The binder covers a surface of the DUF1579 domain-containing protein from Micrococcales where strands bearing tryptophans and aliphatic side chains are bordered by loops. Around this hydrophobic patch lie acidic side chains and backbone groups available for hydrogen bonding. The binder is an antibody Fv, and each chain is numbered sequentially.

Target sequence: MSVVDHLSPMRGQWHGTNRLRLMPTDDYQASTATAAIAVTAVRFVSIAYTWSDGDAPQDGLILVGGDADSASGVWQDSWHTGPTWMTFSGGIGQDDVLRLTGSYPAESGPDWGWHIHIRPQDATITMHNLVPGQEPYQVVELALESVG

Starting Fv: VH: QVQLQESGPGLVKPSETLSLTCTVSGGSISNALYYWGWIRQPPGKGLEWIGSIFYDGTTHYNPSLKSRVTISVDTSKNQFSLKMNSMTAADTAVYYCARGAPGFRLGLYSTYHLTVDYWGQGTLVTVSS VL: QSALTQPPSVSGAPGQRVAISCTGSSASSGSSSNLHWYQQLPRTAPKLLIYGNRRRPSGVPDRFSGSQSGTSASLVITGLQPEDEADYFCQSSDSDSRVTVFGTGTKVTVL

Backbone model:
Amino acid sequence: MSVVDHLSPMRGQWHGTNRLRLMPTDDYQASTATAAIAVTAVRFVSIAYTWSDGDAPQDGLILVGGDADSASGVWQDSWHTGPTWMTFSGGIGQDDVLRLTGSYPAESGPDWGWHIHIRPQDATITMHNLVPGQEPYQVVELALESVG
Amino acid sequence: QVQLQESGPGLVKPSETLSLTCTVSGGSISNALYYWGWIRQPPGKGLEWIGSIFYDGTTHYNPSLKSRVTISVDTSKNQFSLKMNSMTAADTAVYYCARGAPGFRLGLYSTYHLTVDYWGQGTLVTVSS
Amino acid sequence: QSALTQPPSVSGAPGQRVAISCTGSSASSGSSSNLHWYQQLPRTAPKLLIYGNRRRPSGVPDRFSGSQSGTSASLVITGLQPEDEADYFCQSSDSDSRVTVFGTGTKVTVL
């Protein structure tokens, strides 16, 4: 099964809520979100979404493709990644969750992990920070609802 | 609950070396999410960052103080320390130890944007003959 | 030396709104800004009040909020309470030099 086929229920225009926290002990801050999810270049799904940091508009793009056991993707977000992007690899579990695994440099010590989980049954995307020696924690939840 | 407590002398003679220790309780100094710092405040004045240390020994110092400051960490005691050489009357201040946490975005960009989310109670250090 | 400038003082009556500006050459606009705010009650250590321009740690009342416009940031206190009488400091960190800078400080007086 391809990633394109797996994510087909998510295609279209969406409204939703983005929830963001930075520290593991913080409450989430919510903002209104939108997403446009489409097939591009035949074998890829683009997830173009918006959110806001208070009144400051933000947007991002996840581009993902491949197969259930060999998925790959890139992610760029105006707030999280700045002028570059992150690259990811992963696959689709028996629970139908597409899990994308990436890493980024910390100032010192080993790289930190950043995982993106895409759940087509719930139309929900979560992002998780993995700091060595700590439990992983969720930073972002993008919950999408049918087109208004 | 993370708590930080400064210890050290309250009086230092001019030209001598200040030595302070911060004891961390309710959390581990070896947690890779956090940095550990020293900040001072002259009486009636603002805050001045002295420097910070990561548990692996990596340090960053205020450029104006760097030539006379050393920060060190002892993970086995859950402590970090400040030494400041050549003290003068201008160095009289309340000295705080502090925990620095990521205070901004996470992900590929901007991994070093630290906030001070816990402060010690502060210890007054007076430099006087 | 601080590159972040704040007004030396502001005042308001209980229930009023006050705003404290923080400006400087190291301030950035939009999503790249990373200003933090601290409250220092008399004879106590500072306490984190706002981080990442507008984020409140758990336990900070929602009458405290942060905003940013251009090269300037503001801490806003609505519904001013007598216990809000304190000094307030902004702070930034430079990711290239790893230098932390505090603002000059603002005394809030509750009339």

All structures and effects on binding described here are computed predictions, and none has been measured in a laboratory. Binder residues always carry VH or VL, and residues without a prefix belong to the target.

## Step 1: VH 33, VL 51 and VL 55

We begin with VH p.Leu33Thr, VL p.Tyr51Met and VL p.Arg55Leu together. VH Leu33 in CDR-H1 rests against Pro24, Trp112, Val131 and Gln134. Framework VL Tyr51 covers Leu22 and Met23 and hydrogen-bonds to Asp26, while VL Arg55 in CDR-L2 forms a salt bridge with Asp53.

This binder is expected to bind about as avidly as the starting design, which remains the running best. VH Thr33 and VL Met51 only graze the target, but VL Leu55 meets Leu20, Leu22 and Gln29, perhaps offsetting the losses.

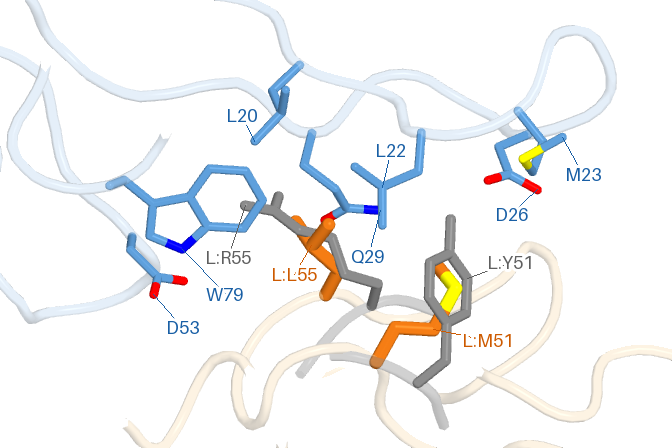
VL p.Arg55Leu and VL p.Tyr51Met near Leu22, Asp26 and Asp53, with old side chains gray, new ones orange and target residues blue. Only one of the repeated predictions is pictured each time, with dashes for its possible hydrogen bonds; the discussion ignores those that don't recur across predictions.

## Step 2: VH 103

VH p.Gly103Phe replaces a CDR-H3 glycine that just brushes Leu22. The predicted call is no real difference. The ring settles against Leu22 while VH Leu33 leaves Gln134, possibly an even trade.

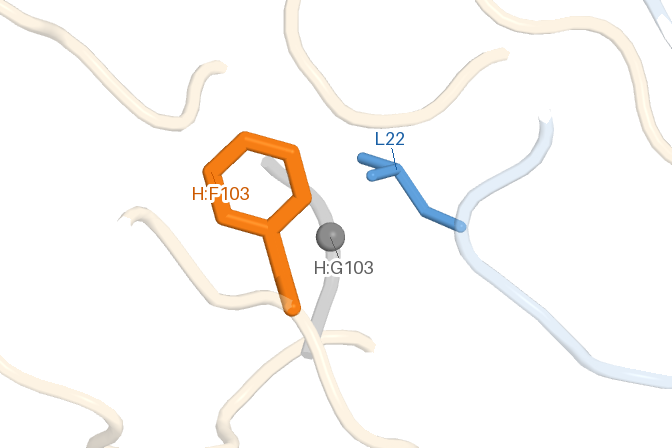
VH p.Gly103Phe beside Leu22.

## Step 3: VH 109

VH p.Tyr109Phe removes the hydroxyl from a CDR-H3 ring lying against Pro83. In the model, this neither helps nor hurts binding appreciably. The ring now meets Thr84, and the hydroxyl seems dispensable in this pose.

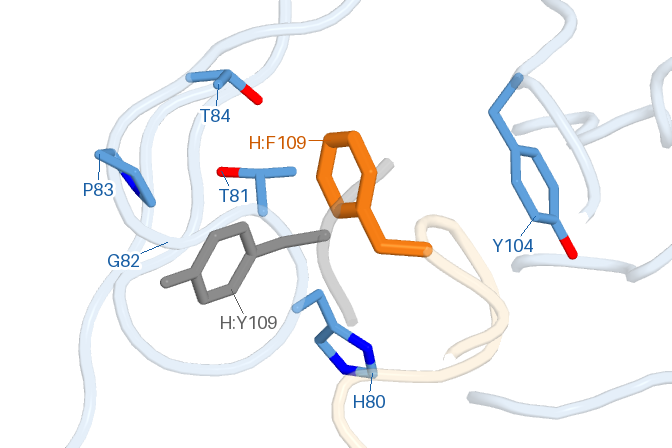
VH p.Tyr109Phe near Pro83 and Thr84.

## Step 4: VH 32

VH p.Ala32Thr alters a CDR-H1 alanine in light contact with Trp112, Val131 and Pro132. The mutant is predicted to bind about as well as the running best. Threonine hydrogen-bonds to the Pro132 backbone, but neighbouring VH Leu33 loses Val131 and Gln134, which may cancel the gain.

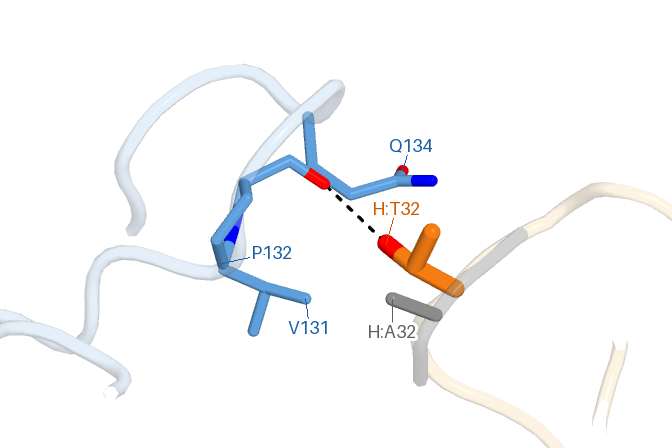
VH p.Ala32Thr with Val131, Pro132 and Gln134.

## Step 5: VL 31

VL p.Ser31Gln lengthens a CDR-L1 residue with no lasting target contact. The computed call is essentially no change. Glutamine finds no steady partner either, probably because it lies too far away.

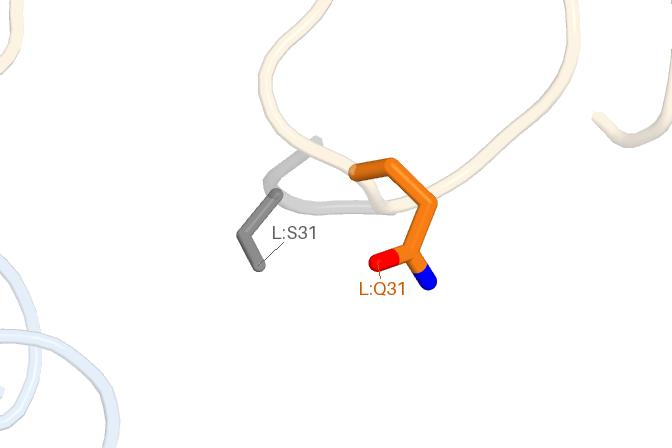
VL p.Ser31Gln, with the old binder overlaid on the new pose and no target residue close enough to draw.

## Step 6: VH 102

VH p.Pro102Gln replaces a CDR-H3 proline that skims Met23 and Trp112. The mutation helps predicted binding greatly, and this becomes the running best.

Glutamine lies against Trp112 and hydrogen-bonds to the Ser108 backbone. The pose shifts, bringing VH Phe54 onto Gly109 and VH Leu106 onto His80. The amide probably helps by offering a hydrogen-bond donor that proline lacks, though freeing the loop from proline's ring may also matter.

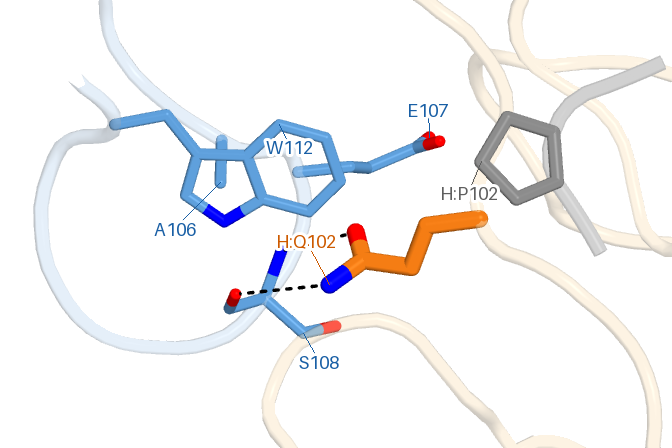
VH p.Pro102Gln with Glu107, Ser108 and Trp112.

## Step 7: VH 102

VH p.Gln102His puts an imidazole where the glutamine links Trp112 and the Ser108 backbone. This binder is expected to bind less avidly than the running best. Histidine keeps Trp112 but loses the hydrogen bond, suggesting that its stiffer side chain cannot place a donor as glutamine does.

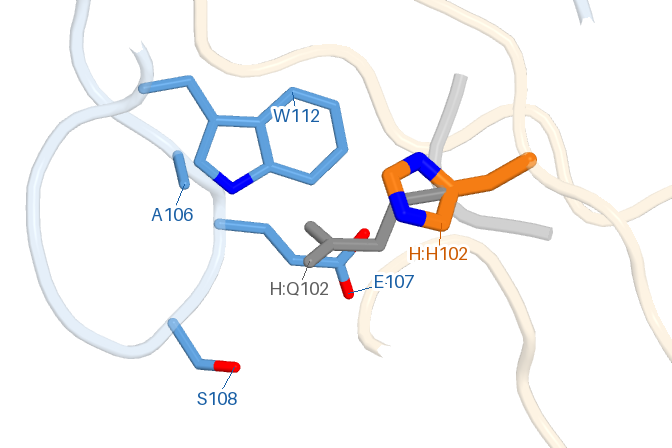
VH p.Gln102His near Ser108 and Trp112.

## Step 8: VL 55

VL p.Arg55Lys changes an arginine that now touches Leu22 and Trp79 as well as pairing with Asp53. The prediction comes out worse. Lysine preserves the salt bridge but neither packing contact, so arginine's broad guanidinium apparently contributes more than charge.

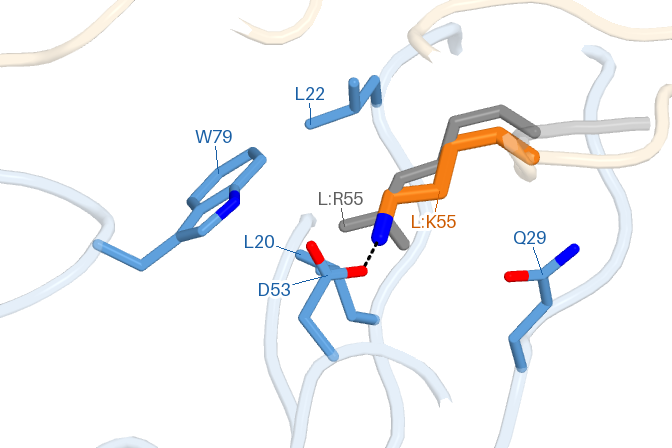
VL p.Arg55Lys with Leu22, Asp53 and Trp79.

## Step 9: VH 105

VH p.Arg105Tyr replaces a CDR-H3 arginine that here only grazes Tyr104 and Pro105. Modelled binding is neither clearly helped nor hurt. Tyrosine makes equally slight contact, with Trp79, His80 and Tyr104, so neither side chain seems to bear much load.

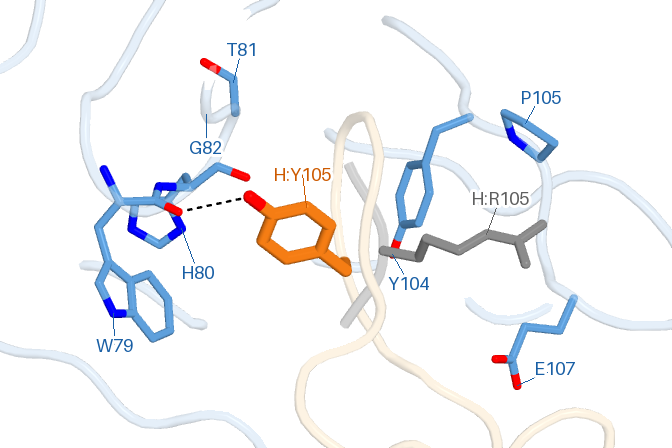
VH p.Arg105Tyr near Trp79, His80, Tyr104 and Pro105.

## Step 10: VL 98

VL p.Arg98Lys alters a CDR-L3 arginine that holds Glu107 through packing, a salt bridge and a hydrogen bond to its backbone. The mutant is predicted to bind more avidly than the running best and takes its place, carrying VH Gln102 along.

Lysine keeps only the packing, so the local contacts do not explain the gain. It may arise in CDR-H1, where VH Asn31 now hydrogen-bonds to the Gly133 backbone and VH Ala32 bonds main chain to main chain with Pro132.

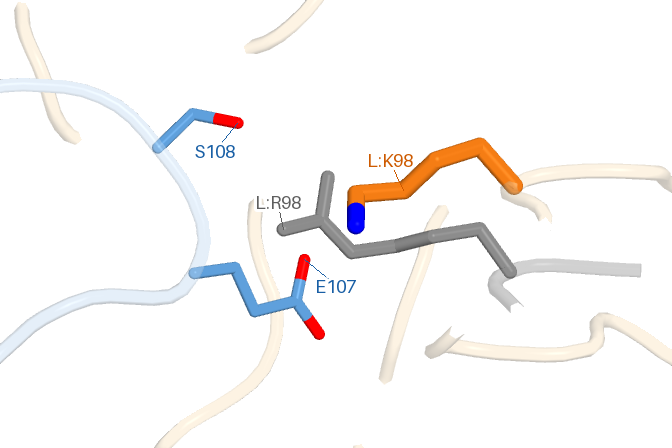
VL p.Arg98Lys beside Glu107 and Ser108.

## Step 11: VH 109

VH p.Tyr109Phe returns, in a background where the tyrosine has no stable target contact. The computed call is worse. Phenylalanine actually gains contact with Gly82 and Pro83, which leaves the loss unexplained. The same mutation is neutral in step 3, so its effect seems to depend on context.

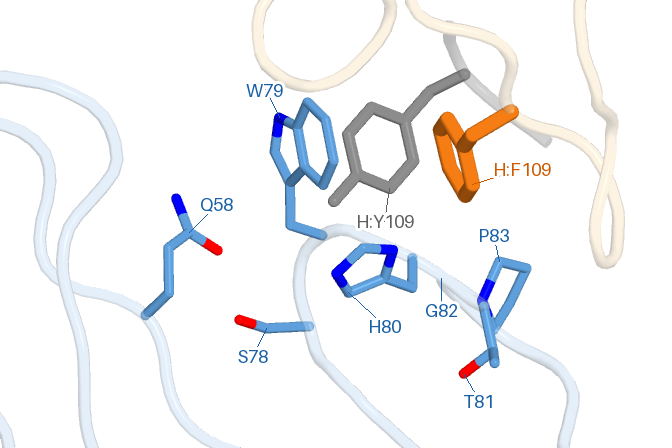
VH p.Tyr109Phe near Gly82 and Pro83.

## Step 12: VH 32, 106 and 109

VH p.Ala32Leu, VH p.Leu106Ile and VH p.Tyr109Met come together. The alanine bonds to Pro132, the CDR-H3 leucine sits among Trp75, His80, Met86, Tyr104 and Trp114, and the tyrosine has no regular partner.

The combination hurts predicted binding. VH Leu32 touches Pro110 and Pro132 without the backbone bond, VH Ile106 fills much the same pocket, and VH Met109 stays free. VH Asn31 loses contacts with Gly133 and Gln134, hinting at a disturbed CDR-H1, though no single mutation can be blamed.

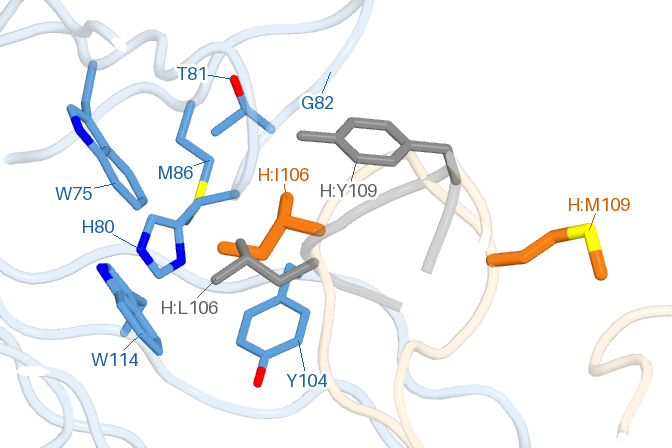
VH p.Leu106Ile and VH p.Tyr109Met with Trp75, His80, Met86, Tyr104 and Trp114.

## Step 13: VH 31, 35 and 103

Next are VH p.Asn31Ser, VH p.Tyr35Leu and VH p.Gly103Leu. In CDR-H1, the asparagine hydrogen-bonds to Gly133 and Gln134, and the tyrosine to Glu107 and Ser108. The glycine brushes Glu107 and Trp112.

This binder is expected to bind less avidly than the running best. VH Ser31 keeps only the Gln134 bond, VH Leu35 loses contact, and VH Leu103 scarcely reaches Leu22. The lost polar contacts plausibly account for the combined cost.

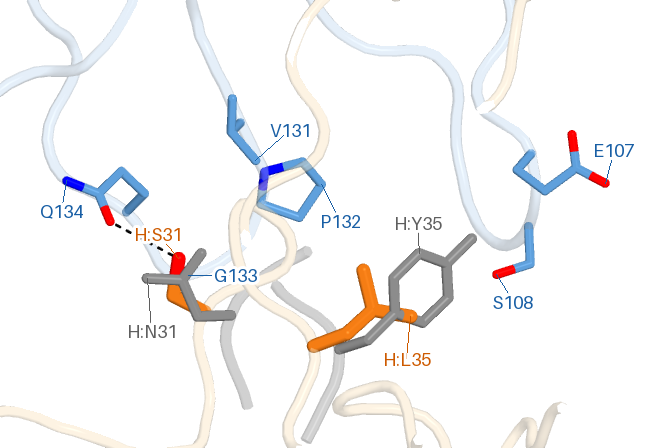
VH p.Asn31Ser and VH p.Tyr35Leu with Glu107, Ser108, Gly133 and Gln134.

## Step 14: VH 54

VH p.Phe54Gln removes a CDR-H2 ring lying over Ser108 and Gly109. The predicted verdict is worse. Glutamine hydrogen-bonds to Ser108, but VH Tyr35 lets go of that serine and VH Gln102 loses a bond to the Glu107 backbone. A flat ring probably supports this loop better than a flexible amide.

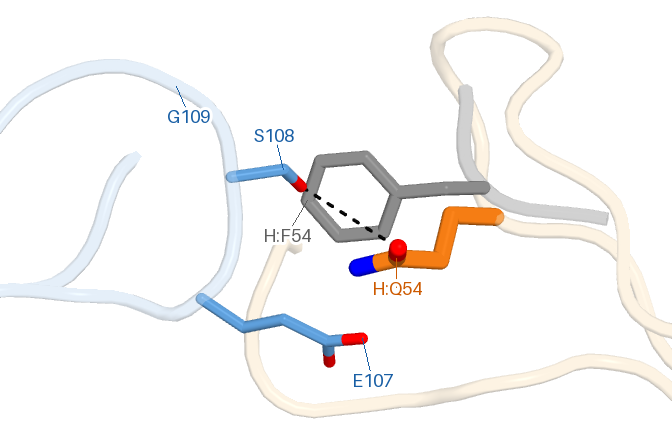
VH p.Phe54Gln beside Glu107, Ser108 and Gly109.

## Step 15: VL 55

VL p.Arg55Phe replaces the arginine spanning Leu22, Trp79 and Asp53. In the model, this hurts binding. Phenylalanine lies against Leu20, Leu22, Gln29 and Trp79 but cannot form the salt bridge, and VH Asn31 loses contacts too. Together with step 8, this suggests that the present pose needs both charge and packing here, although leucine is tolerated in the combination tried before the pose shift.

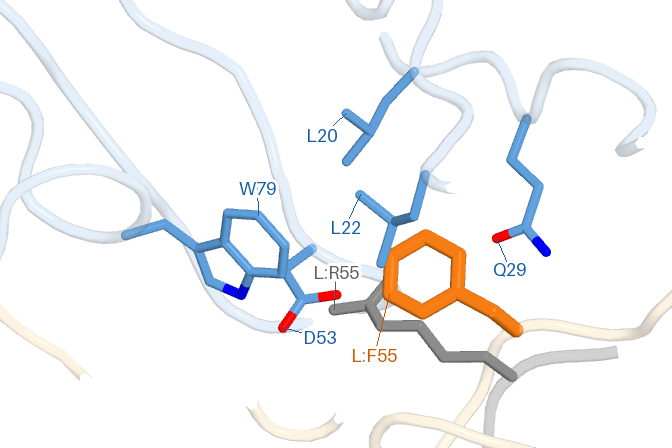
VL p.Arg55Phe with Leu20, Leu22, Gln29, Asp53 and Trp79.

## Step 16: VH 102

VH p.Gln102Phe replaces the glutamine, which now bonds to the backbones of both Glu107 and Ser108 while touching Trp112. The mutant is predicted to bind far less avidly than the running best. The ring retains only Trp112, and CDR-H1 loses its bonds to Pro132 and Gly133. Added bulk without a polar group likely unsettles both regions.

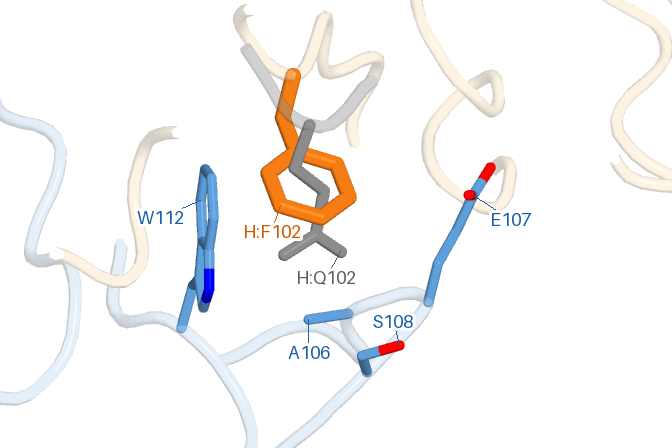
VH p.Gln102Phe with Glu107, Ser108 and Trp112.

## Step 17: VH 60, 103 and 104

VH p.His60Tyr, VH p.Gly103Phe and VH p.Phe104Pro come together. The CDR-H2 histidine currently has no steady contact, the glycine skims Glu107 and Trp112, and the CDR-H3 phenylalanine rests on Leu22, Met23 and Trp112.

The computed call is better, and all three join the running best. VH Tyr60 grazes Glu107, VH Phe103 covers Leu22, and VH Pro104 nestles among Leu22, Trp114, Asn129 and Val139. VH Arg105 bonds to the Trp79 backbone and VL Lys98 gains a salt bridge with Glu107, although VH Gln102 loses its bonds to Glu107 and Ser108. A closer fit of CDR-H3 against the strands is a plausible cause. The credit belongs to the set, and VH p.Gly103Phe alone is neutral in step 2.

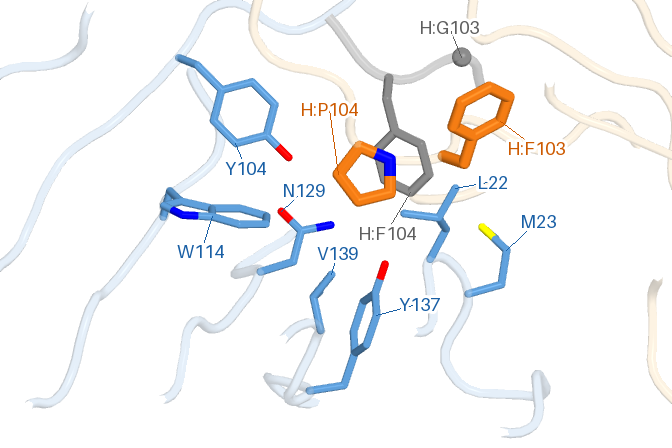
VH p.Phe104Pro and VH p.Gly103Phe with Leu22, Trp114, Asn129 and Val139.

## What the predictions favor

The overall best design combines VH p.His60Tyr, VH p.Pro102Gln, VH p.Gly103Phe, VH p.Phe104Pro and VL p.Arg98Lys. It is predicted to bind far better than the starting Fv, with a confidently modelled interface.

Final Fv: VH: QVQLQESGPGLVKPSETLSLTCTVSGGSISNALYYWGWIRQPPGKGLEWIGSIFYDGTTYYNPSLKSRVTISVDTSKNQFSLKMNSMTAADTAVYYCARGAQFPRLGLYSTYHLTVDYWGQGTLVTVSS VL: QSALTQPPSVSGAPGQRVAISCTGSSASSGSSSNLHWYQQLPRTAPKLLIYGNRRRPSGVPDRFSGSQSGTSASLVITGLQPEDEADYFCQSSDSDSKVTVFGTGTKVTVL

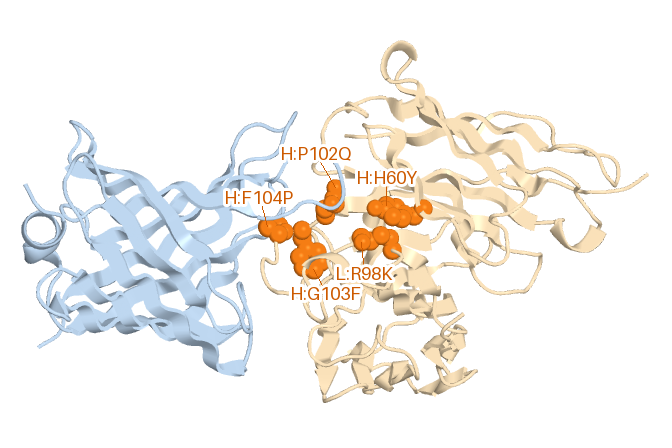
The final complex, with the target pale blue, the binder pale orange and side chains that differ from the start as orange spheres.

The predictions favor a CDR-H3 that fits hydrophobic side chains against the target's strands. VH Leu106 occupies the pocket lined by Trp75, Met86, Tyr104 and Trp114, while VH Phe103 and VH Pro104 together cover Leu22 and reach Val139. Hydrogen bonds to the Trp79 and His80 backbones secure the loop. At VH 102, beside Trp112, glutamine is preferred to proline, histidine or phenylalanine. Its hydrogen bonds are absent from the final model, so its slim, flexible shape may matter as well.

Around this core, the favored design keeps VH Asn31 and a small VH Ala32 against the loop from Pro132 to Gln134, VH Leu33 on Trp112, and an aromatic VH Phe54 over Ser108. VL serves the acidic rim, with tyrosine at VL 51 for Asp26, arginine at VL 54 and VL 55 for Asp53, and lysine at VL 98 for Glu107.

The predictions argue against rings at VH 102, glutamine at VH 54, and combinations that strip hydrogen bonds from CDR-H1. In the shifted pose they also disfavor phenylalanine at VH 109 and giving up either charge or packing at VL 55. An added contact alone is seldom enough, and each is best weighed against what the rest of the interface loses.